# Side-chain swaps in a minibinder against SixA

The target was the phosphohistidine phosphatase SixA.

Target sequence: MAVTLFIMRHGDAEPAQALKADAVRPLSTMGEHEVLASATWLNDYIQQRGGNGLDWLTVSPYIRAQQTATIVESEVAVSTRDICEDAVPESNPETFVDWFFAMLQTHHMNAKHVMLVSHMPFISYLVATLDKQTPPLLFPTAAMAEIRIDVNAGRAEFVRMIAPSAAE

Starting minibinder: DFERYLEQLVKNISSEDLDDEEDFNSIARIIKDAVQKYNVKDLNPIAKMLQDRGFTEEQIEKLLNKVEELLAQ

Folding the sequences together gives this model.
């Protein structure tokens, strides 16, 4: 069973404020535009392959990730969206991988396109955990790592980094 | 190859990333882990790559001081 996973870093966020927790720090206006560009690219990608959008969108509980996912949903149809408590900045990639493959095999057996919206440094090490030939990567904000997954083999391959807004 | 990996890492750092404390700390940790993995003894090549990317001496010093701090832990 072949699945394409897009690992997306949230868009640019407003600066930290001294009296507010990091988890509630929202997207900036620039971040919203970055995410829209990535979402537009993703919709075109999926439609060109005859897909009907994202089968599964799993998202960090942090507000900036949730806002990112909401913008993605404005451009890309999403069958199921949930919150992943193990996708915060300091999460353990091996714990996530174990859970993620289990979910693909039990709840998302017919999925073709899935997405995670989360944060560095977790996603940098997650790519390296999924594909041992790829070292940890830095993600531009709103960038997506394309991962090709063979669910039955338990293998994943990093294909490329997609960052439509970073073309400067 | 450490130099190719480092070039790819530095390519993806933005000026805004270095101004945000969470992003700054994440970048420093990834660099620190790479330095440890490849047993790098001298951070000057990293400073050079950052300078070539157009970062200021202040930004470079702040980042590499954080990397050294993390390496000492």
């Amino acid at each position: 069973m072949a699945v394409t996973l897009f690992i997306m870093r949230h868009g640019d966020a407003e600066p930290a404020q001294a009296l507010k927790a990091d988890a509630v720090r929202p997207l900036s206006t620039m971040g919203e535009h970055e995410v829209l560009a990535s979402a537009t690219w993703l919709n075109d990608y999926i439609q060109q392959r005859g897909g009907n959008g994202l089968d599964w969108l799993t998202v960090s509980p942090y507000i900036r990730a949730q806002q990112t996912a909401t913008i993605v949903e404005s451009e890309v149809a999403v069958s199921t969206r949930d919150i992943c408590e193990d996708a915060v900045p300091e999460s353990n990639p091996e714990t996530f991988v174990d859970w993620f493959f289990a979910m693909l095999q039990t709840h998302h057996m017919n999925a073709k396109h899935v997405m995670l919206v989360s944060h560095m440094p977790f996603i940098s090490y997650l790519v390296a955990t999924l594909d041992k030939q790829t070292p940890p990567l830095l993600f531009p904000t709103a960038a997506m790592a394309e991962i090709r997954i063979d669910v039955n083999a338990g293998r994943a391959e990093f294909v490329r980094m997609i960052a439509p807004s970073a073309a400067e | 190859d450490f130099e190719r990996y480092l070039e790819q890492l530095v390519k993806n750092i933005s000026s805004e990333d270095l101004d945000d404390e969470e992003d700054f700390n994440s970048i420093a940790r990834i660099i620190k882990d790479a330095v440890q993995k490849y047993n790098v003894k001298d951070l000057n090549p990293i400073a050079k790559m950052l300078q070539d990317r157009g970062f200021t001496e202040e930004q470079i010093e702040k980042l590499l001081n954080k990397v050294e701090e993390l390496l000492a832990q």

All structures were predicted, and all effects on binding were computed from them rather than measured.

## 1. p.Asp23Asn

Asp23, in the binder's third helix, formed a salt bridge with target Arg9. With asparagine there, the variant was predicted to bind worse than its parent, the best design so far, and was set aside. Asn23 still hydrogen-bonded to the arginine, but a neutral amide probably could not replace the attraction of a carboxylate.

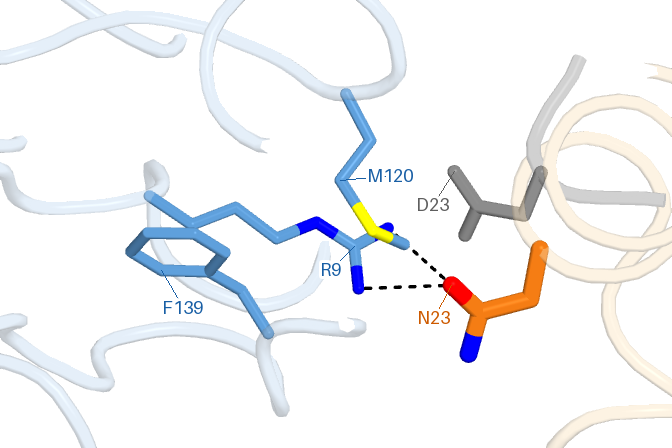
The p.Asp23Asn swap near target Arg9, Met120 and Phe139, with the old side chain gray, the new one orange and target residues blue. Here and below, any dashes link polar atoms that lie close in one sampled model; the text follows the consensus of the predictions, so the two can differ.

## 2. p.Asp17Met

Asp17, in the second helix, also paired with target Arg9. Predicted affinity increased, and this variant became the parent. Met17 gave up the salt bridge and only grazed target Arg9, Met120 and Phe139, so new contacts hardly explained the gain. Perhaps a carboxylate was costly to desolvate beside nonpolar residues when Asp23 already served the arginine.

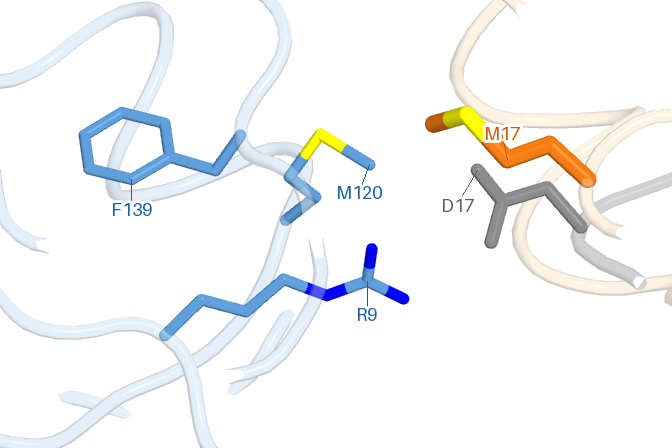
The p.Asp17Met swap beside target Arg9, Met120 and Phe139.

## 3. p.Ile30Trp

Ile30, in the third helix, rested against target Tyr125. Tryptophan caused a large decrease in predicted affinity and was dropped. The binder could no longer be placed reliably on the target, possibly because the indole was too bulky for the site.

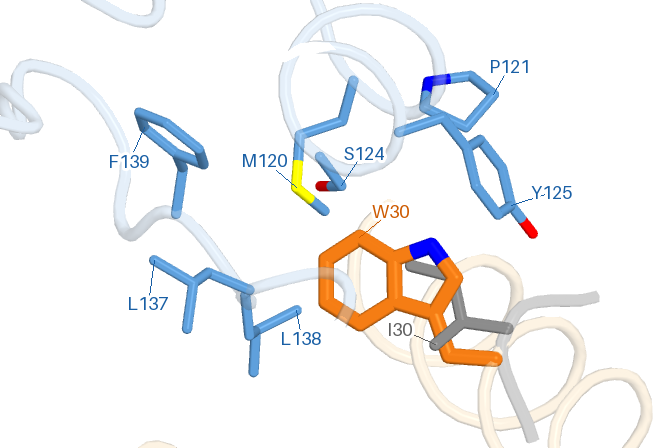
The p.Ile30Trp swap among target residues including Ser124, Tyr125 and Leu138.

## 4. p.Asn12Lys

Asn12, in the loop after the first helix, lay against target Leu138. Predicted affinity was essentially unchanged, and the parent was retained. Lys12 touched the same leucine, suggesting that its methylene groups could supply this simple contact.

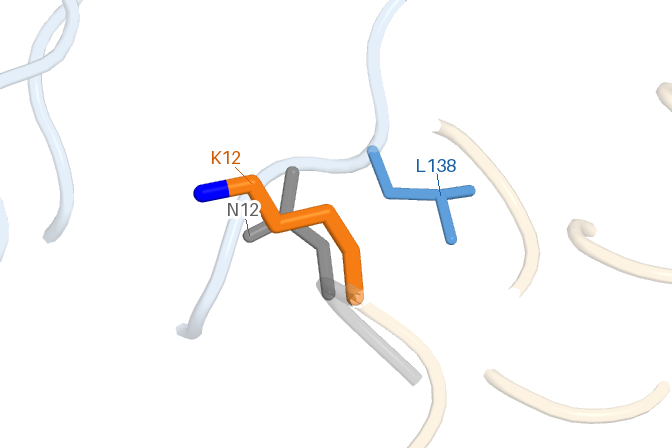
The p.Asn12Lys swap next to target Leu138.

## 5. p.Leu9Lys and p.Arg29Lys

Leu9, in the first helix, contacted target Leu138, while Arg29, in the third, formed a salt bridge with target Glu90. The variant was predicted to bind far worse and was discarded. No dependable binding arrangement emerged. Placing a charge against a hydrophobic leucine was a plausible cause, although this variant alone could not separate the swaps.

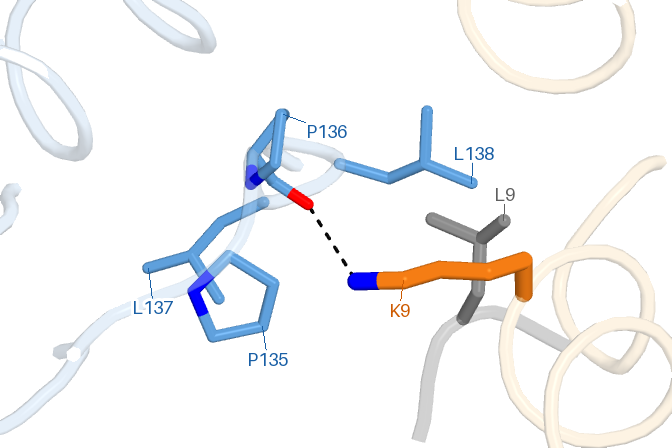
The p.Leu9Lys swap by target Pro135, Pro136, Leu137 and Leu138.

## 6. p.Leu9Ile and p.Asn12Gln

Binder Leu9 and Asn12 both leaned on target Leu138. These conservative swaps left predicted affinity about level and were not kept. Both new residues maintained the contact, and Gln12 added a hydrogen bond to the leucine's backbone without evident net benefit. Similar chemistry apparently gave a similar fit.

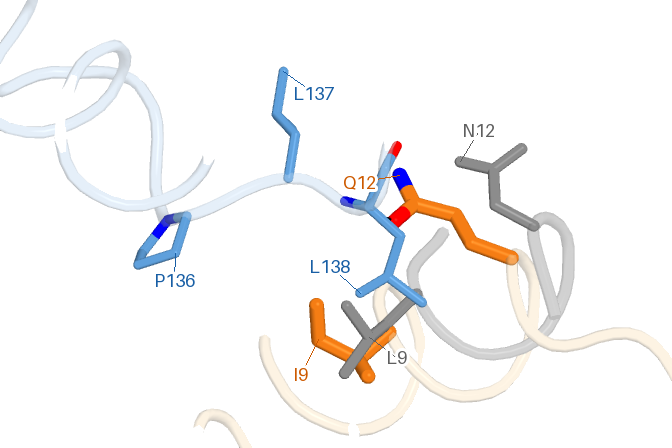
The p.Leu9Ile and p.Asn12Gln swaps near target Pro136, Leu137 and Leu138.

## 7. p.Leu9Phe and p.Asp23Glu

Here the binder's Leu9, touching target Leu138, and Asp23, paired with target Arg9, were both enlarged. Predicted affinity decreased sharply, so the parent stood. Phe9 still met Leu138, and Glu23 kept the salt bridge while also lying against the arginine. Binder Met17 reached Leu138, but Ile27 lost it. Either larger side chain may have disturbed the fit around that leucine.

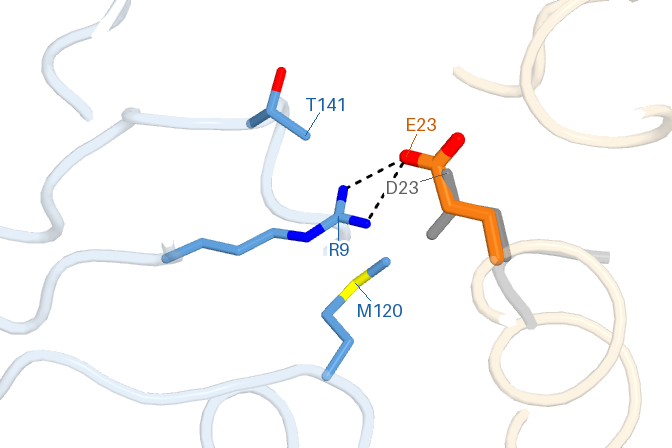
The p.Asp23Glu swap near target Arg9, Met120 and Thr141.

## 8. p.Leu9Val and p.Ser26Gly

Binder Leu9 adjoined target Leu138, and Ser26, in the third helix, sat against target Met120 and Pro121. This pair was predicted to bind much worse and was abandoned. Val9 retained the leucine contact, whereas Gly26 had no consistent partner. Glycine may have left a gap and destabilized the helix, though its effect was not isolated.

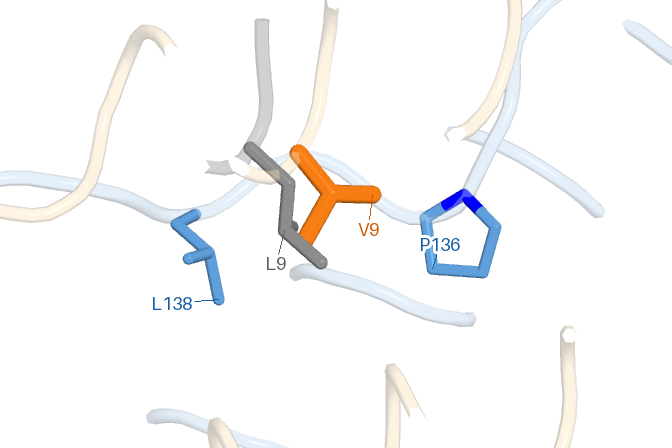
The p.Leu9Val swap beside target Pro136 and Leu138.

## 9. p.Leu9Val and p.Arg29Lys

The binder residues replaced were Leu9, against target Leu138, and Arg29, bridged to target Glu90. The variant was predicted to bind better, and both swaps were carried forward.

Val9 now touched target Pro135, and its backbone hydrogen-bonded to that of Leu138. Lys29 lacked the salt bridge and only brushed target Tyr125. Binder Gln8 reached Pro135, Met17 reached Pro140, and Asn12 bonded to the Leu138 backbone, while Tyr5 lost its hydrogen bond to the Pro136 backbone. A smaller residue 9 may have let the first helix settle closer to this target loop, but neither swap was tested alone. Their success together did point to Lys9 and Gly26 as the likely liabilities in variants 5 and 8.

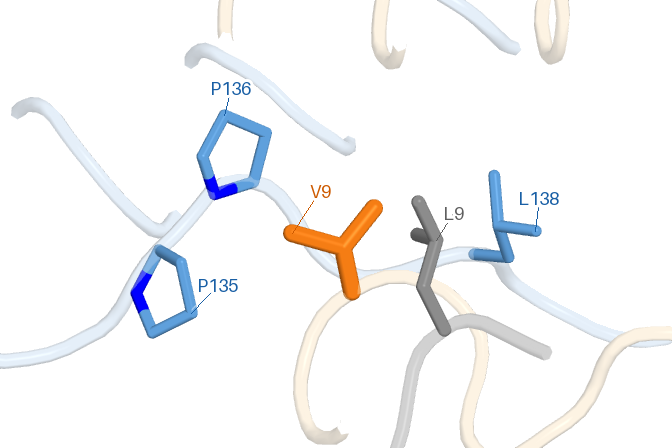
The p.Leu9Val swap alongside target Pro135, Pro136 and Leu138.

## 10. p.Ile27Phe and p.Asp33Tyr

In the third helix, Ile27 contacted target Leu138 and Asp33 hydrogen-bonded to target Tyr125. Installing the aromatic pair greatly decreased predicted affinity, and the parent was kept. Phe27 still touched Leu138, while Tyr33 traded the hydrogen bond for packing against target Tyr125 and Pro136. Binder Val9 lost Pro135, Met17 lost Pro140, and Asn12 lost its bond to the Leu138 backbone. The added bulk may have displaced the binder along the target loop.

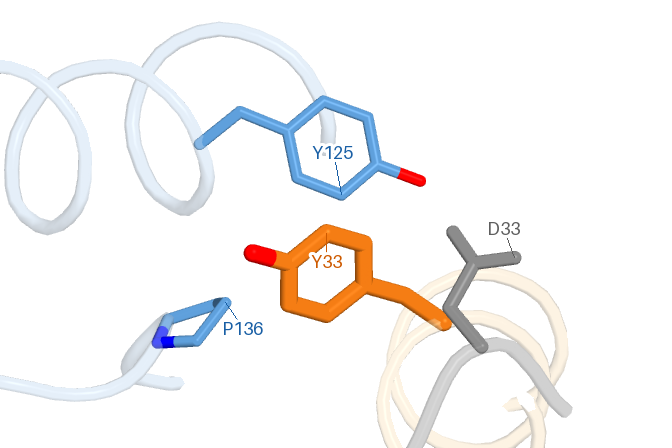
The p.Asp33Tyr swap next to target Tyr125 and Pro136.

## 11. p.Glu21Pro

Glu21, near the beginning of the third helix, had no persistent contact with the target. With proline, the binder was predicted to bind far worse, and the swap went no further. Pro21 found no partner either, yet binder Asn12 and Met17 lost target Pro140, and Ser26 lost Pro121. The effect was presumably indirect, with proline's restricted backbone altering how the helices were presented.

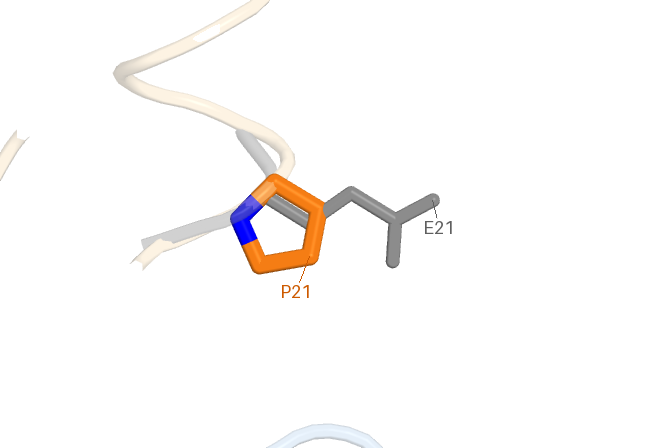
The p.Glu21Pro swap, with no target residue close enough to be drawn.

## 12. p.Tyr5Trp and p.Ile30Leu

Tyr5, in the first helix, lay over target Pro135 and Pro136, and binder Ile30 met target Tyr125. A steep decrease in predicted affinity ruled out the pair. Trp5 touched Pro135 and hydrogen-bonded to the Pro136 backbone, while Leu30 spread across target Ser124, Tyr125 and Leu138. However, binder Gln8 and Val9 left Pro135, and Asn12 lost its bond to the Leu138 backbone. Either swap might have unseated the first helix.

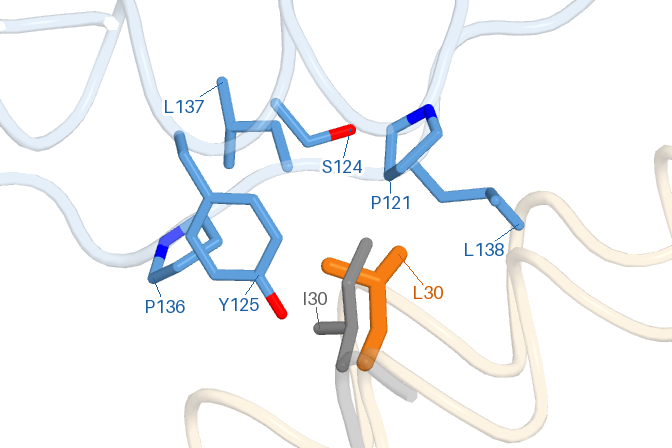
The p.Ile30Leu swap among target residues including Ser124, Tyr125 and Leu138.

## 13. p.Val9Tyr and p.Ile27Leu

Binder Val9 touched target Pro135 and shared a backbone hydrogen bond with Leu138, which binder Ile27 also contacted. The variant was predicted to bind much worse and was rejected. Tyr9 lay against Pro136 and Leu138 without the backbone bond, and Leu27 made no lasting contact. Binder Glu22 gained polar links to target Arg9 and His10, but Gln8 and Asn12 lost their holds on the target loop. As in variant 7, a ring at position 9 may have been too large, though again it had a companion swap.

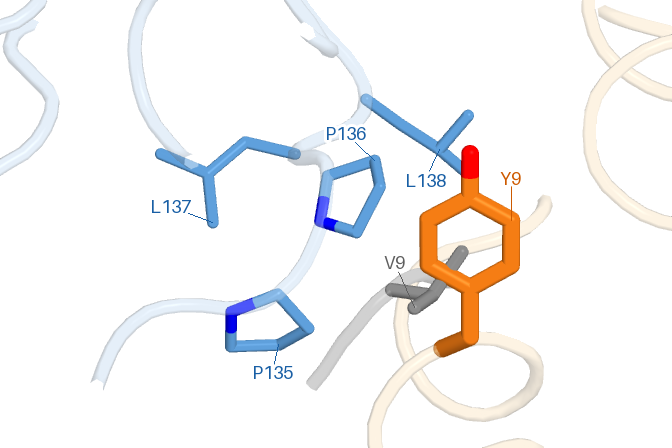
The p.Val9Tyr swap by target Pro135, Pro136, Leu137 and Leu138.

## 14. p.Asn12Lys

In the current parent, binder Asn12 hydrogen-bonded to the backbone of target Leu138 and touched Pro140. Predicted affinity decreased with lysine, so asparagine stayed. Lys12 merely lay against Leu138, while binder Gln8 and Val9 lost Pro135 and Ile13 lost Leu138. The same swap had been neutral in variant 4, probably because that parent's asparagine had no backbone bond to lose.

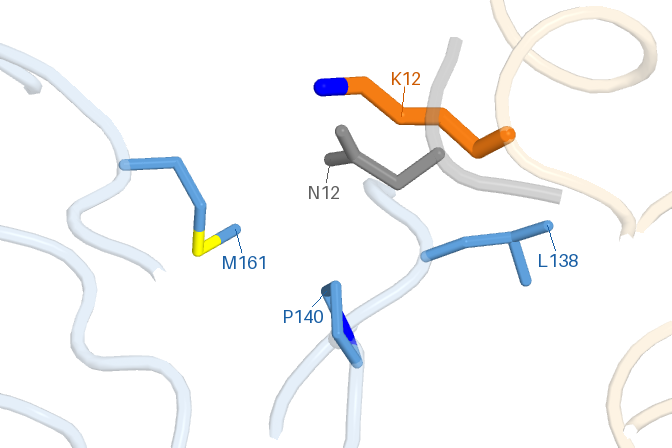
The p.Asn12Lys swap near target Leu138, Pro140 and Met161.

## 15. p.Met17Ser and p.Ile30Leu

Binder Met17 rested on target Pro140, and Ile30 on target Tyr125. Predicted affinity decreased greatly, and neither swap was adopted. Ser17 made no steady contact, and binder Asp20 came near the like-charged target Asp12. Leu30 again reached Ser124, Tyr125 and Leu138. Losing methionine's nonpolar reach could have contributed, but Leu30 had now accompanied large losses in different pairings and was also suspect.

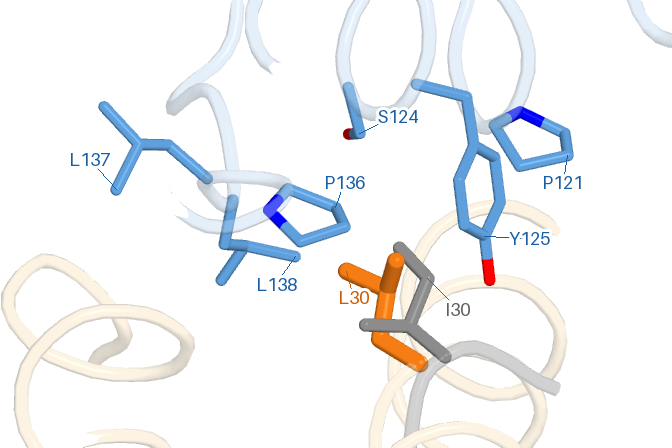
The p.Ile30Leu swap with target residues including Pro121, Ser124, Tyr125 and Leu138.

## 16. p.Glu22His and p.Lys29Trp

Glu22, in the third helix, formed salt bridges with target Arg25 and Arg64 despite lying near target Asp22. Binder Lys29 only skimmed target Tyr125. The variant was predicted to bind worse, leaving the parent in place. His22 made just glancing contact with Arg25, and Trp29 engaged Tyr125 no more closely than lysine had. The lost salt bridges probably outweighed any relief from charge repulsion, although the tryptophan may have played a part.

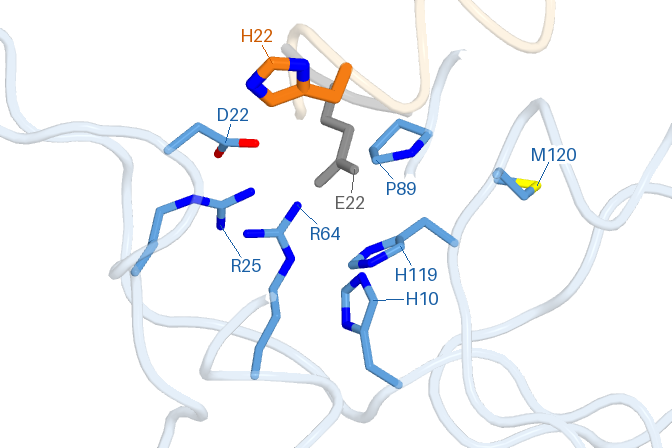
The p.Glu22His swap among target residues including Asp22, Arg25 and Arg64.

## 17. p.Gln8Met and p.Val9Ala

Gln8 and Val9, in the first helix, both touched target Pro135, and Val9 made the backbone hydrogen bond with target Leu138. Predicted affinity increased, and the variant became the parent. Met8 kept Pro135 and extended to target Phe158, while Ala9 preserved valine's interactions. Binder Val10 and Met17 gained Leu138 and Lys29 settled against Tyr125, though Ser26 lost Pro121. Methionine's hydrophobic reach and alanine's small size and helix preference could each have helped.

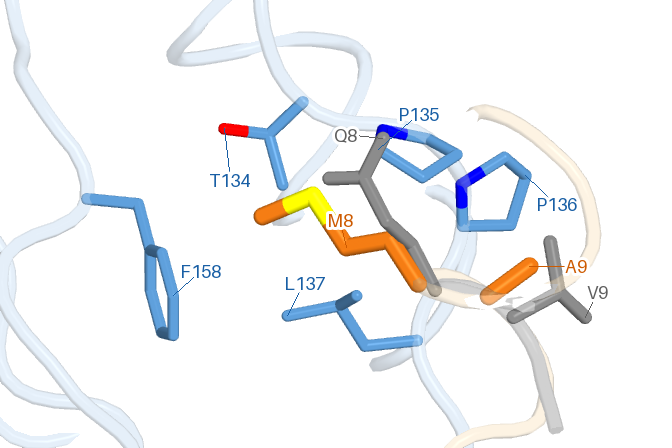
The p.Gln8Met and p.Val9Ala swaps near target Pro135, Pro136 and Phe158.

## What SixA asks of a binder

Variant 17 was the best design overall, with a confidently modelled interface and far better predicted binding than the start. It differed by p.Gln8Met, p.Leu9Ala, p.Asp17Met and p.Arg29Lys.

Final minibinder: DFERYLEMAVKNISSEMLDDEEDFNSIAKIIKDAVQKYNVKDLNPIAKMLQDRGFTEEQIEKLLNKVEELLAQ

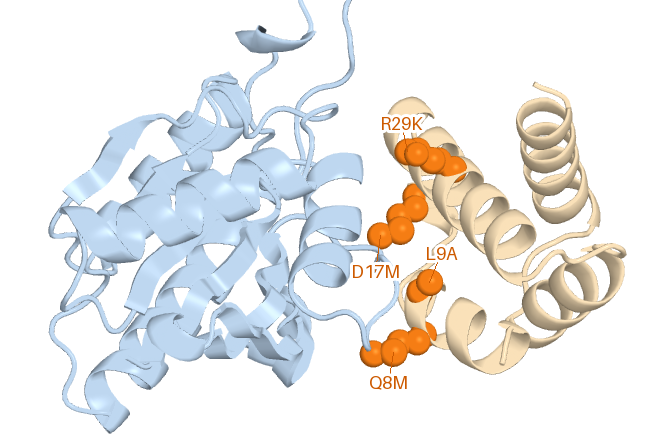
The final complex, with the target pale blue, the binder pale orange and side chains that differ from the start as orange spheres.

The predictions favored a close, largely nonpolar fit to the target loop from Pro135 to Pro140. Binder Tyr5, Met8 and Ala9 covered Pro135, while Val10, Ile13, Met17, Ile27 and Ile30 surrounded Leu138. The best combinations had a flexible hydrophobe at position 8, a small residue at 9 and an amide at 12, with the latter two hydrogen-bonding to the Leu138 backbone. Position 17 preferred methionine to aspartate.

On the third helix, the predictions favored carboxylates at position 23 for target Arg9, at 22 for Arg25 and Arg64, and, less certainly, at 33 for Tyr125. Isoleucine fared best at 27 and 30, and the salt bridge from position 29 appeared dispensable.

Single swaps argued against Pro21, Asn23, Trp30 and, once the backbone bond had formed, Lys12. Paired swaps gave less direct reasons to avoid a charge or aromatic ring at position 9, glycine at 26 and leucine at 30.